Q: The target is a DUF5318 domain-containing protein from Corynebacterium: MAYKHVVSHAWERAQHLRQLRAGQLQREEVCDADFLLRAAAEHHGVAMQQDCPICGGPLTLTRWIYGDNLGRRSGSARSEQEIADLVAEGLEFTVHNVEVCRECRWNHLIRAATACAAC

The starting binder is a nanobody, numbered sequentially along its chain: QVQLQESGGGLVQAGGSLRLSCAASGRTYSIAIMGWFRQAPGKEREFVTAILTLVTYRNYADSVKGRFTISRDNAKNTAYLQMNSLKPEDTAVYYCAGGSAGDLSNISGYSYWGQGTQVTVSS

Predicted complex (target, then binder):
């Protein structure tokens, strides 16, 4: 399995953190991870090496799949193994990598890419 | 599989405000991004703003930053565009769009489109 058409959101994440420090964004505007996102972090998430930029707590990565060929599986959180299994079935689809802090509810899109078969 | 319906367009004087709504129906779980594009007479359709449905990340075209605000109500599957300090150059048909691509400003990443709503700003 490989990822292609990678779009990084690192610059946008840095911009939001600058706006928070400048008081142009309030904490409650970005620390609003809902129940579904927090549940996905618990059941499908993996620990990140970086800590939460807001509270210093643990940061968890979640992966969300989207594609018309996925039917009702589209818009769901999946493990890396589940994504690999879908690719092995011959599917190609978008994966959104979203970081979540379960302590303060910080959340942000980190990266989007197309999951596909390796060469 | 997703239908998008805009509302709230109209005629307004320069300096005025309007609020557009975009209601999504059908298989709304398949869209990760809701956005607004606009097309003025004789011009190409251009990106205005977009918001992710899962997280609060928003993107704005430079020409509207500070004047326009996008928001969403996931319970109603609805996105809103608050347009303040309107200028004659904001006159266009405004289209709601939905998709799942990672680049929010790229028109090719949007699979679902509304019919458009006219916004006219008089001087």
């Amino acid at each position: 399995m490989a990822y292609k058409h990678v779009v990084s959101h690192a610059w946008e994440r840095a911009q939001h953190l600058r706006q928070l420090r400048a008081g142009q964004l309030q904490r409650e505007e970005v620390c609003d991870a809902d129940f579904l996102l927090r549940a996905a972090a618990e059941h499908h998430g993996v620990a990140m090496q970086q800590d939460c930029p807001i509270c210093g707590g643990p940061l968890t990565l979640t992966r969300w799949i989207y594609g018309d060929n996925l039917g009702r599986r589209s818009g769901s959180a999946r493990s890396e193994q589940e994504i690999a299994d879908l690719v092995a079935e011959g599917l190609e689809f978008t994966v959104h990598n979203v970081e979540v802090c379960r302590e303060c509810r910080w959340n942000h899109l980190i990266r989007a890419a197309t999951a596909c078969a390796a060469c | 599989q997703v239908q998008l319906q805009e509302s709230g367009g109209g005629l307004v004087q320069a300096g005025g405000s309007l609020r557009l709504s975009c209601a999504a129906s059908g298989r709304t779980y398949s869209i990760a991004i809701m956005g607004w594009f606009r097309q003025a007479p004789g011009k190409e359709r251009e990106f205005v703003t977009a918001i992710l449905t899962l997280v609060t990340y928003r993107n704005y075209a430079d020409s509207v930053k500070g004047r326009f605000t996008i928001s969403r109500d996931n319970a109603k599957n609805t996105a809103y565009l608050q347009m303040n300090s309107l200028k004659p150059e904001d006159t266009a048909v405004y289209y709601c769009a939905g998709g799942s691509a990672g680049d929010l400003s790229n028109i090719s990443g949007y699979s679902y489109w509304g019919q458009g709503t006219q916004v006219t700003v008089s001087s």

A: All structures and outcomes here come from computational predictions, not measurements.

Q: The first trial makes Ile33→Tyr in the binder's CDR1, with the starting design as the reference. Is it worth synthesizing for tighter binding?

A: No, it is predicted to bind worse. Neither side chain steadily touches the target, so the effect is probably indirect. The binder's Gly102 loses its backbone hydrogen bond to target His9, while its Ser100 switches backbone bonding from target His96 to Thr94.

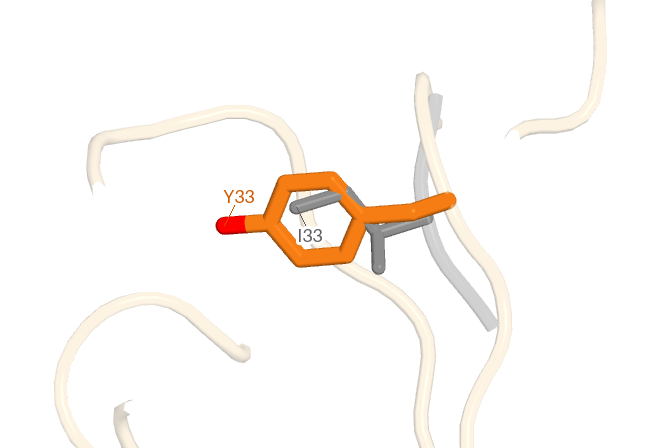
Ile33→Tyr, with the old side chain gray and the new one orange; target residues, blue in these close-ups, are too distant to appear. Here and below, any dashes link polar atoms that lie close in one sampled model; only those that persist from model to model count as bonds in the text.

Q: Do Ala101→Ser, Gly102→Ser and Asp103→Gly in CDR3 together raise, lower or preserve binding?

A: They lower predicted binding sharply. Ser102 contacts target Val7 and Ala112 and hydrogen-bonds to the His5 backbone, but loses glycine's bond to His9. Binder positions 101 and 103 remain peripheral. No single mutation can be blamed.

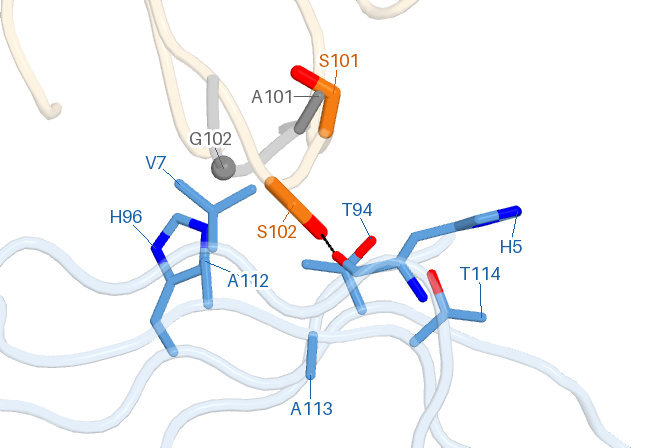
Gly102→Ser and Ala101→Ser near target His5, Val7, His96 and Ala112.

Q: Suppose Gly102→Asp alone is present. Is the binder poorer?

A: Yes, much poorer in the prediction. Aspartate loses the bond to target His9 and only grazes its surroundings, while binder Ser100 leaves target Tyr66. A charge probably sits badly beside the target's nonpolar Val7 and Ala112.

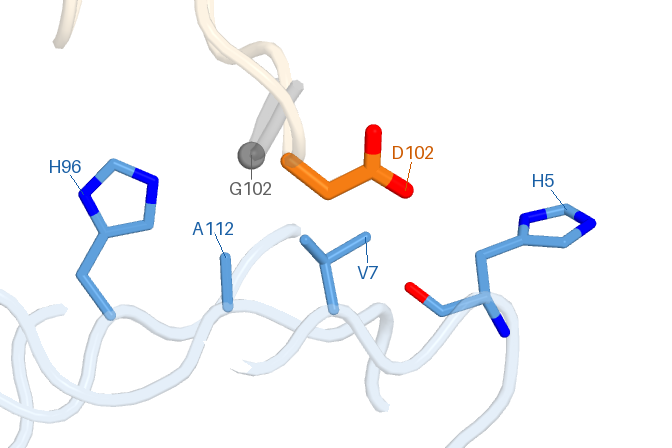
Gly102→Asp near target His5, Val7 and Ala112.

Q: Does Tyr57→Ala in CDR2 make a better or worse binder?

A: Neither; predicted binding stays comparable. Tyrosine rests against target Glu12 and His16, whereas alanine just brushes His16. The ring apparently contributes little.

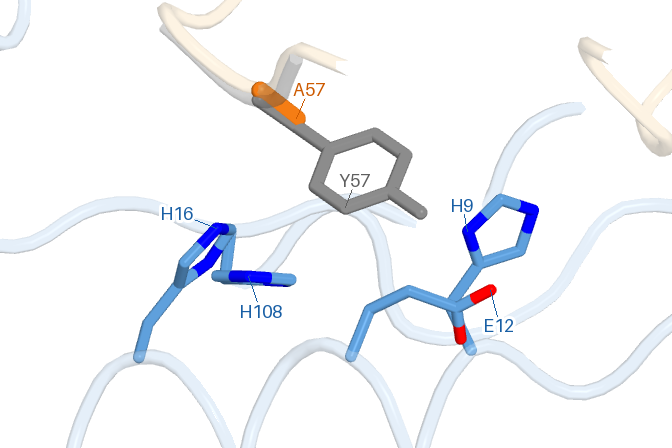
Tyr57→Ala near target Glu12 and His16.

Q: Would Ile31→Val in CDR1, with Gly102→Val and Asp103→Tyr, disrupt binding?

A: No, predicted binding looks undisturbed. Val102 gives up the bond to target His9 but nestles against Val7, Ala112 and Ala113, and Tyr103 meets target His5 and Val7. This packing may offset the lost bond. Binder position 31 remains marginal.

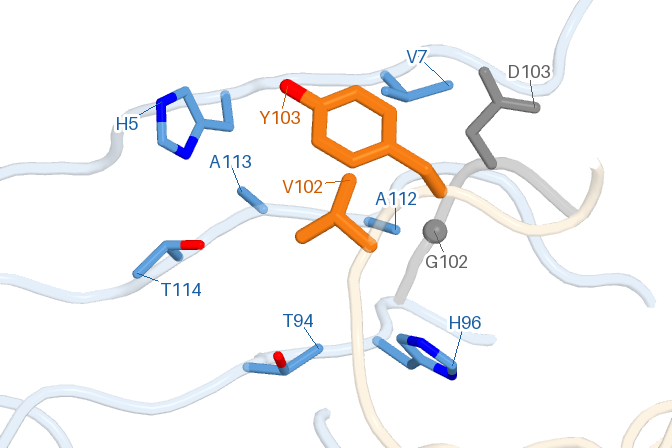
Gly102→Val and Asp103→Tyr near target His5, Val7, Ala112 and Ala113.

Q: How do Tyr29→Ser and Ala32→Lys in CDR1, plus Leu52→Ile in CDR2, rate?

A: Very harmful, by prediction. The original residues lean on target Arg72, Tyr66 and Leu109, respectively. The variant cannot be placed reliably on the target, so its contacts offer no explanation.

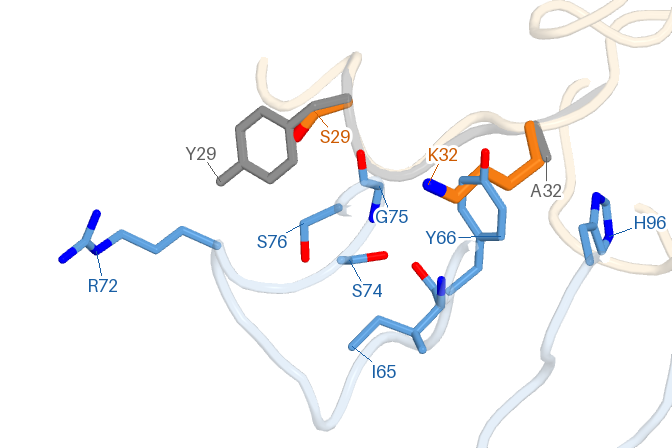
Tyr29→Ser and Ala32→Lys, overlaid on the reference pose near target Tyr66 and Arg72.

Q: Is Val55→Gln in CDR2 worth making for tighter binding?

A: No, it is expected to bind far worse. Valine sits against target Val98 and Asn107. Glutamine instead reaches His108 and Leu109, hydrogen-bonding to the latter's backbone. That bond seemingly cannot replace a compact hydrophobic fit.

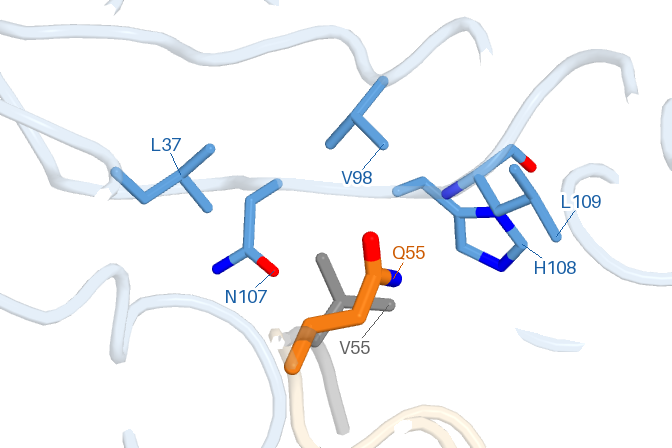
Val55→Gln near target Val98, Asn107, His108 and Leu109.

Q: Does Arg58→Lys in CDR2 raise, lower or preserve binding?

A: It preserves predicted binding. Arginine only skims target His16, and lysine keeps the charge without any lasting contact, so little seems at stake.

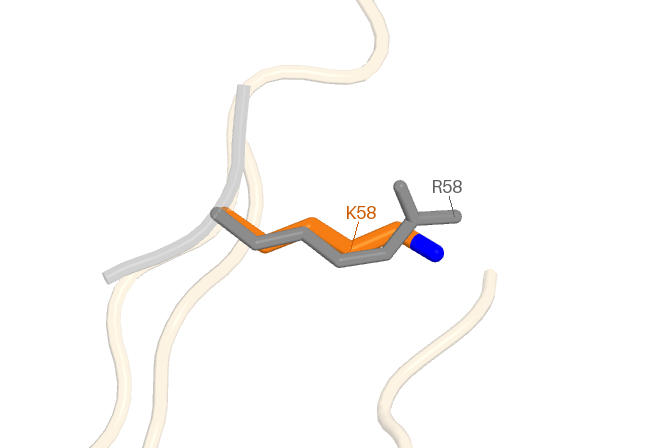
Arg58→Lys, with no target residue close enough to show.

Q: Suppose the binder carries Ser30→Asn in CDR1, with Asp103→Gly and Leu104→Trp in CDR3. Is it poorer?

A: No, it is modelled as about equally good. Where the old side chains make glancing contact, Asn30 hydrogen-bonds to target Asp68 and Ser74, and Trp104 packs and bonds with target His9. Gly103 stays marginal. The added contacts bring no evident gain, so the starting design remains the reference.

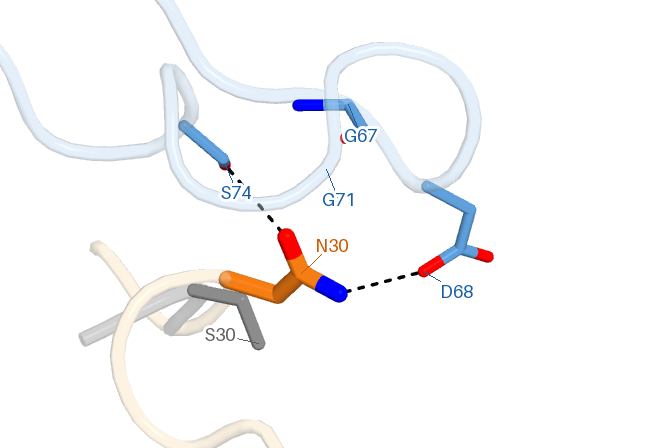
Ser30→Asn near target Asp68 and Ser74.

Q: Does Ala32→Ile make a better or worse binder?

A: A far worse one, as computed. Alanine lies against target Tyr66, and with isoleucine no dependable binding arrangement emerges. Together with the earlier variant containing lysine here, this suggests room for only a small side chain.

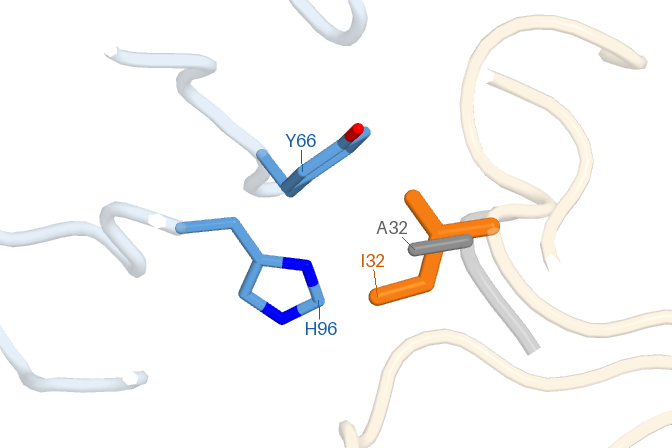
Ala32→Ile near target Tyr66 and His96.

Q: Would Tyr57→Asp disrupt binding?

A: No, it enhances predicted binding and becomes the reference. Aspartate leaves target Glu12 and His16 to pack against His108, hydrogen-bonding to it and to the Leu109 backbone. Binder Leu54 also gains target Val98. Since alanine changes little here, the benefit probably comes from the new polar contacts rather than from removing the ring.

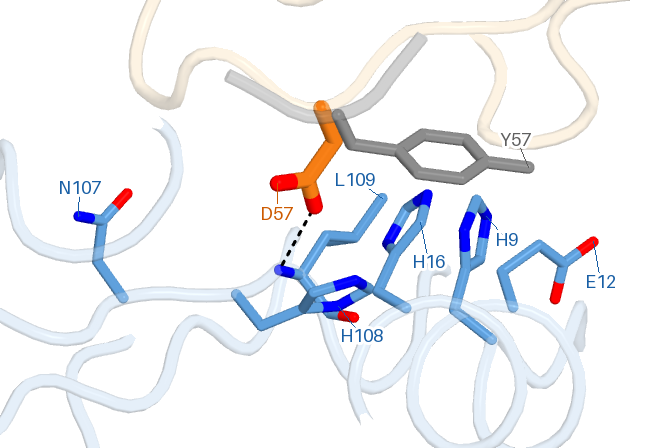
Tyr57→Asp near target Glu12, His16, His108 and Leu109.

Q: How do Asp57→Thr, Ala101→Gly and Gly102→Thr rate together?

A: Beneficial, the prediction says, and all three enter the reference. Thr57 keeps aspartate's hydrogen bonds and adds packing against target Glu12 and Leu109. Gly101 bonds through its backbone to target His96, which alanine only grazes. Thr102 fits against target Val7, Ala112 and Ala113, as valine does, yet retains the His9 bond. That pairing may help, though no mutation is isolated.

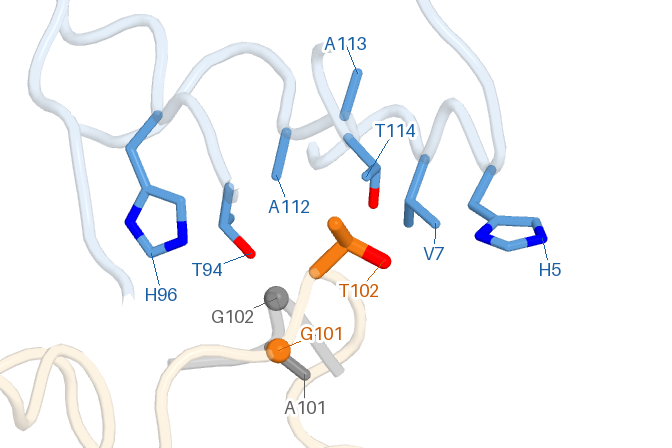
Gly102→Thr and Ala101→Gly near target Val7, His96, Ala112 and Ala113.

Q: Is a variant with Tyr29→Trp, Val55→Ile and Thr102→Ile worth synthesizing?

A: No, its predicted binding is much weaker. Trp29 stays on target Arg72, Ile55 keeps valine's partners, and Ile102 adds packing on target His5 and Thr94. However, binder Leu54 loses target Leu37, and binder Thr56 loses target Val30 and its bond to Asn107. The added bulk may displace CDR2, but the responsible mutation is unclear.

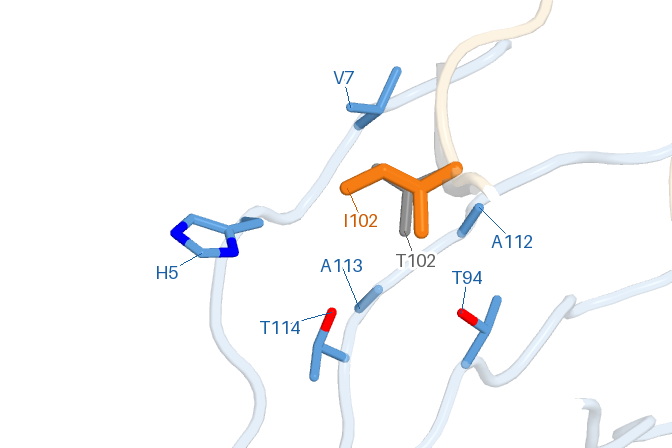
Thr102→Ile near target His5, Val7, Thr94 and Ala112.

Q: Does Thr56→Ser in CDR2 raise, lower or preserve binding?

A: It raises predicted binding and is carried forward. Serine gives up packing on target Val30 and Asn107, keeps the hydrogen bonds to Glu29 and Asn107, and adds bonds to His16 and Asp32. Binder Arg58 also bonds to the target's Glu29 backbone. Dropping a methyl group plausibly lets the loop settle among these polar partners.

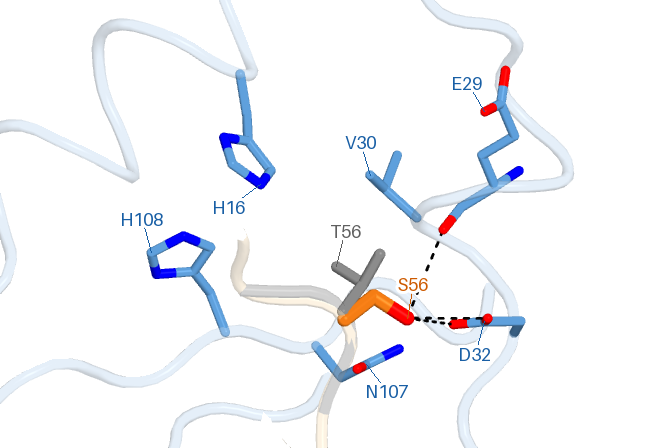
Thr56→Ser near target His16, Glu29, Asp32 and Asn107.

Q: Suppose Tyr29→Thr, Leu54→Trp in CDR2 and Ser100→His in CDR3 are present. Is the binder poorer?

A: Yes, it is predicted to be poorer. Thr29 loses tyrosine's contacts with target Gly71 and Arg72. Trp54 meets target Asp34 instead of leucine's hydrophobic partners Leu37, Trp64 and Val98. His100 keeps serine's contacts and adds target Gly67. The lost packing is a likely cause, although the mutations cannot be separated.

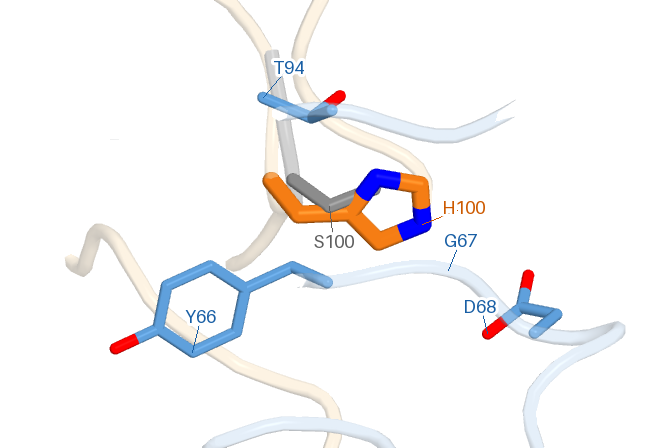
Ser100→His near target Tyr66, Gly67 and Thr94.

Q: Does Ser30→Glu make a better or worse binder?

A: Neither; modelled binding is comparable. Serine hydrogen-bonds to target Asp68 in the reference, whereas glutamate merely rests against it, and binder Tyr112 also loses its bond to Asp68. These bonds appear dispensable, and the reference stands.

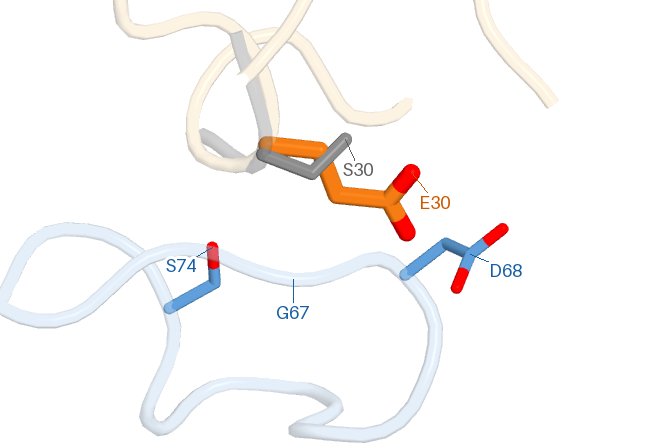
Ser30→Glu near target Asp68 and Ser74.

Q: Which design is best overall?

A: The one carrying Thr56→Ser, Tyr57→Thr, Ala101→Gly and Gly102→Thr. It has a confidently modelled interface and far better predicted binding than the start.

Its sequence is: QVQLQESGGGLVQAGGSLRLSCAASGRTYSIAIMGWFRQAPGKEREFVTAILTLVSTRNYADSVKGRFTISRDNAKNTAYLQMNSLKPEDTAVYYCAGGSGTDLSNISGYSYWGQGTQVTVSS

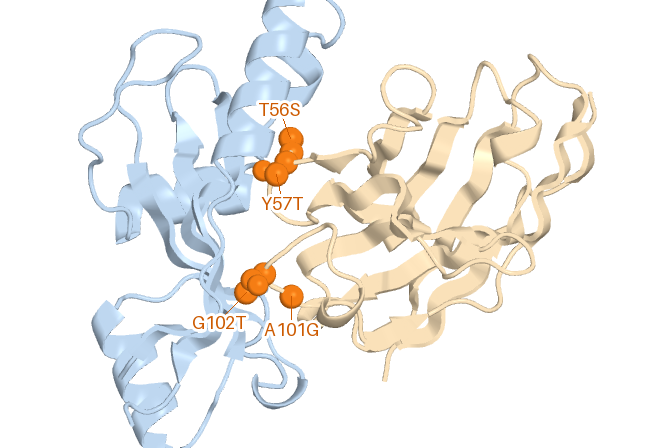
The final complex, with the target pale blue, the binder pale orange and side chains that differ from the start as orange spheres.

Q: What does this target want from a binder?

A: The predictions favor a CDR2 that pairs compact hydrophobic side chains with short polar ones. Binder Leu54 and Val55 cover target Leu37, Trp64, Val98 and Leu109. Serine at 56 bonds to target His16, Glu29, Asp32 and Asn107, while threonine or aspartate at 57 engages His108 and the Leu109 backbone.

In CDR3, they favor Gly101 and Thr102, supported only as part of a combination, with backbone bonds to target His96 and His9 and packing around Val7. In CDR1, they favor a small residue at 32 against target Tyr66 and, less certainly, tyrosine at 29 against Arg72.

Binder positions 30 and 58 tolerate the substitutions tried. The predictions argue against bulk at 32, tyrosine at 33, glutamine at 55 and aspartate at 102, and against assuming that extra contacts mean tighter binding.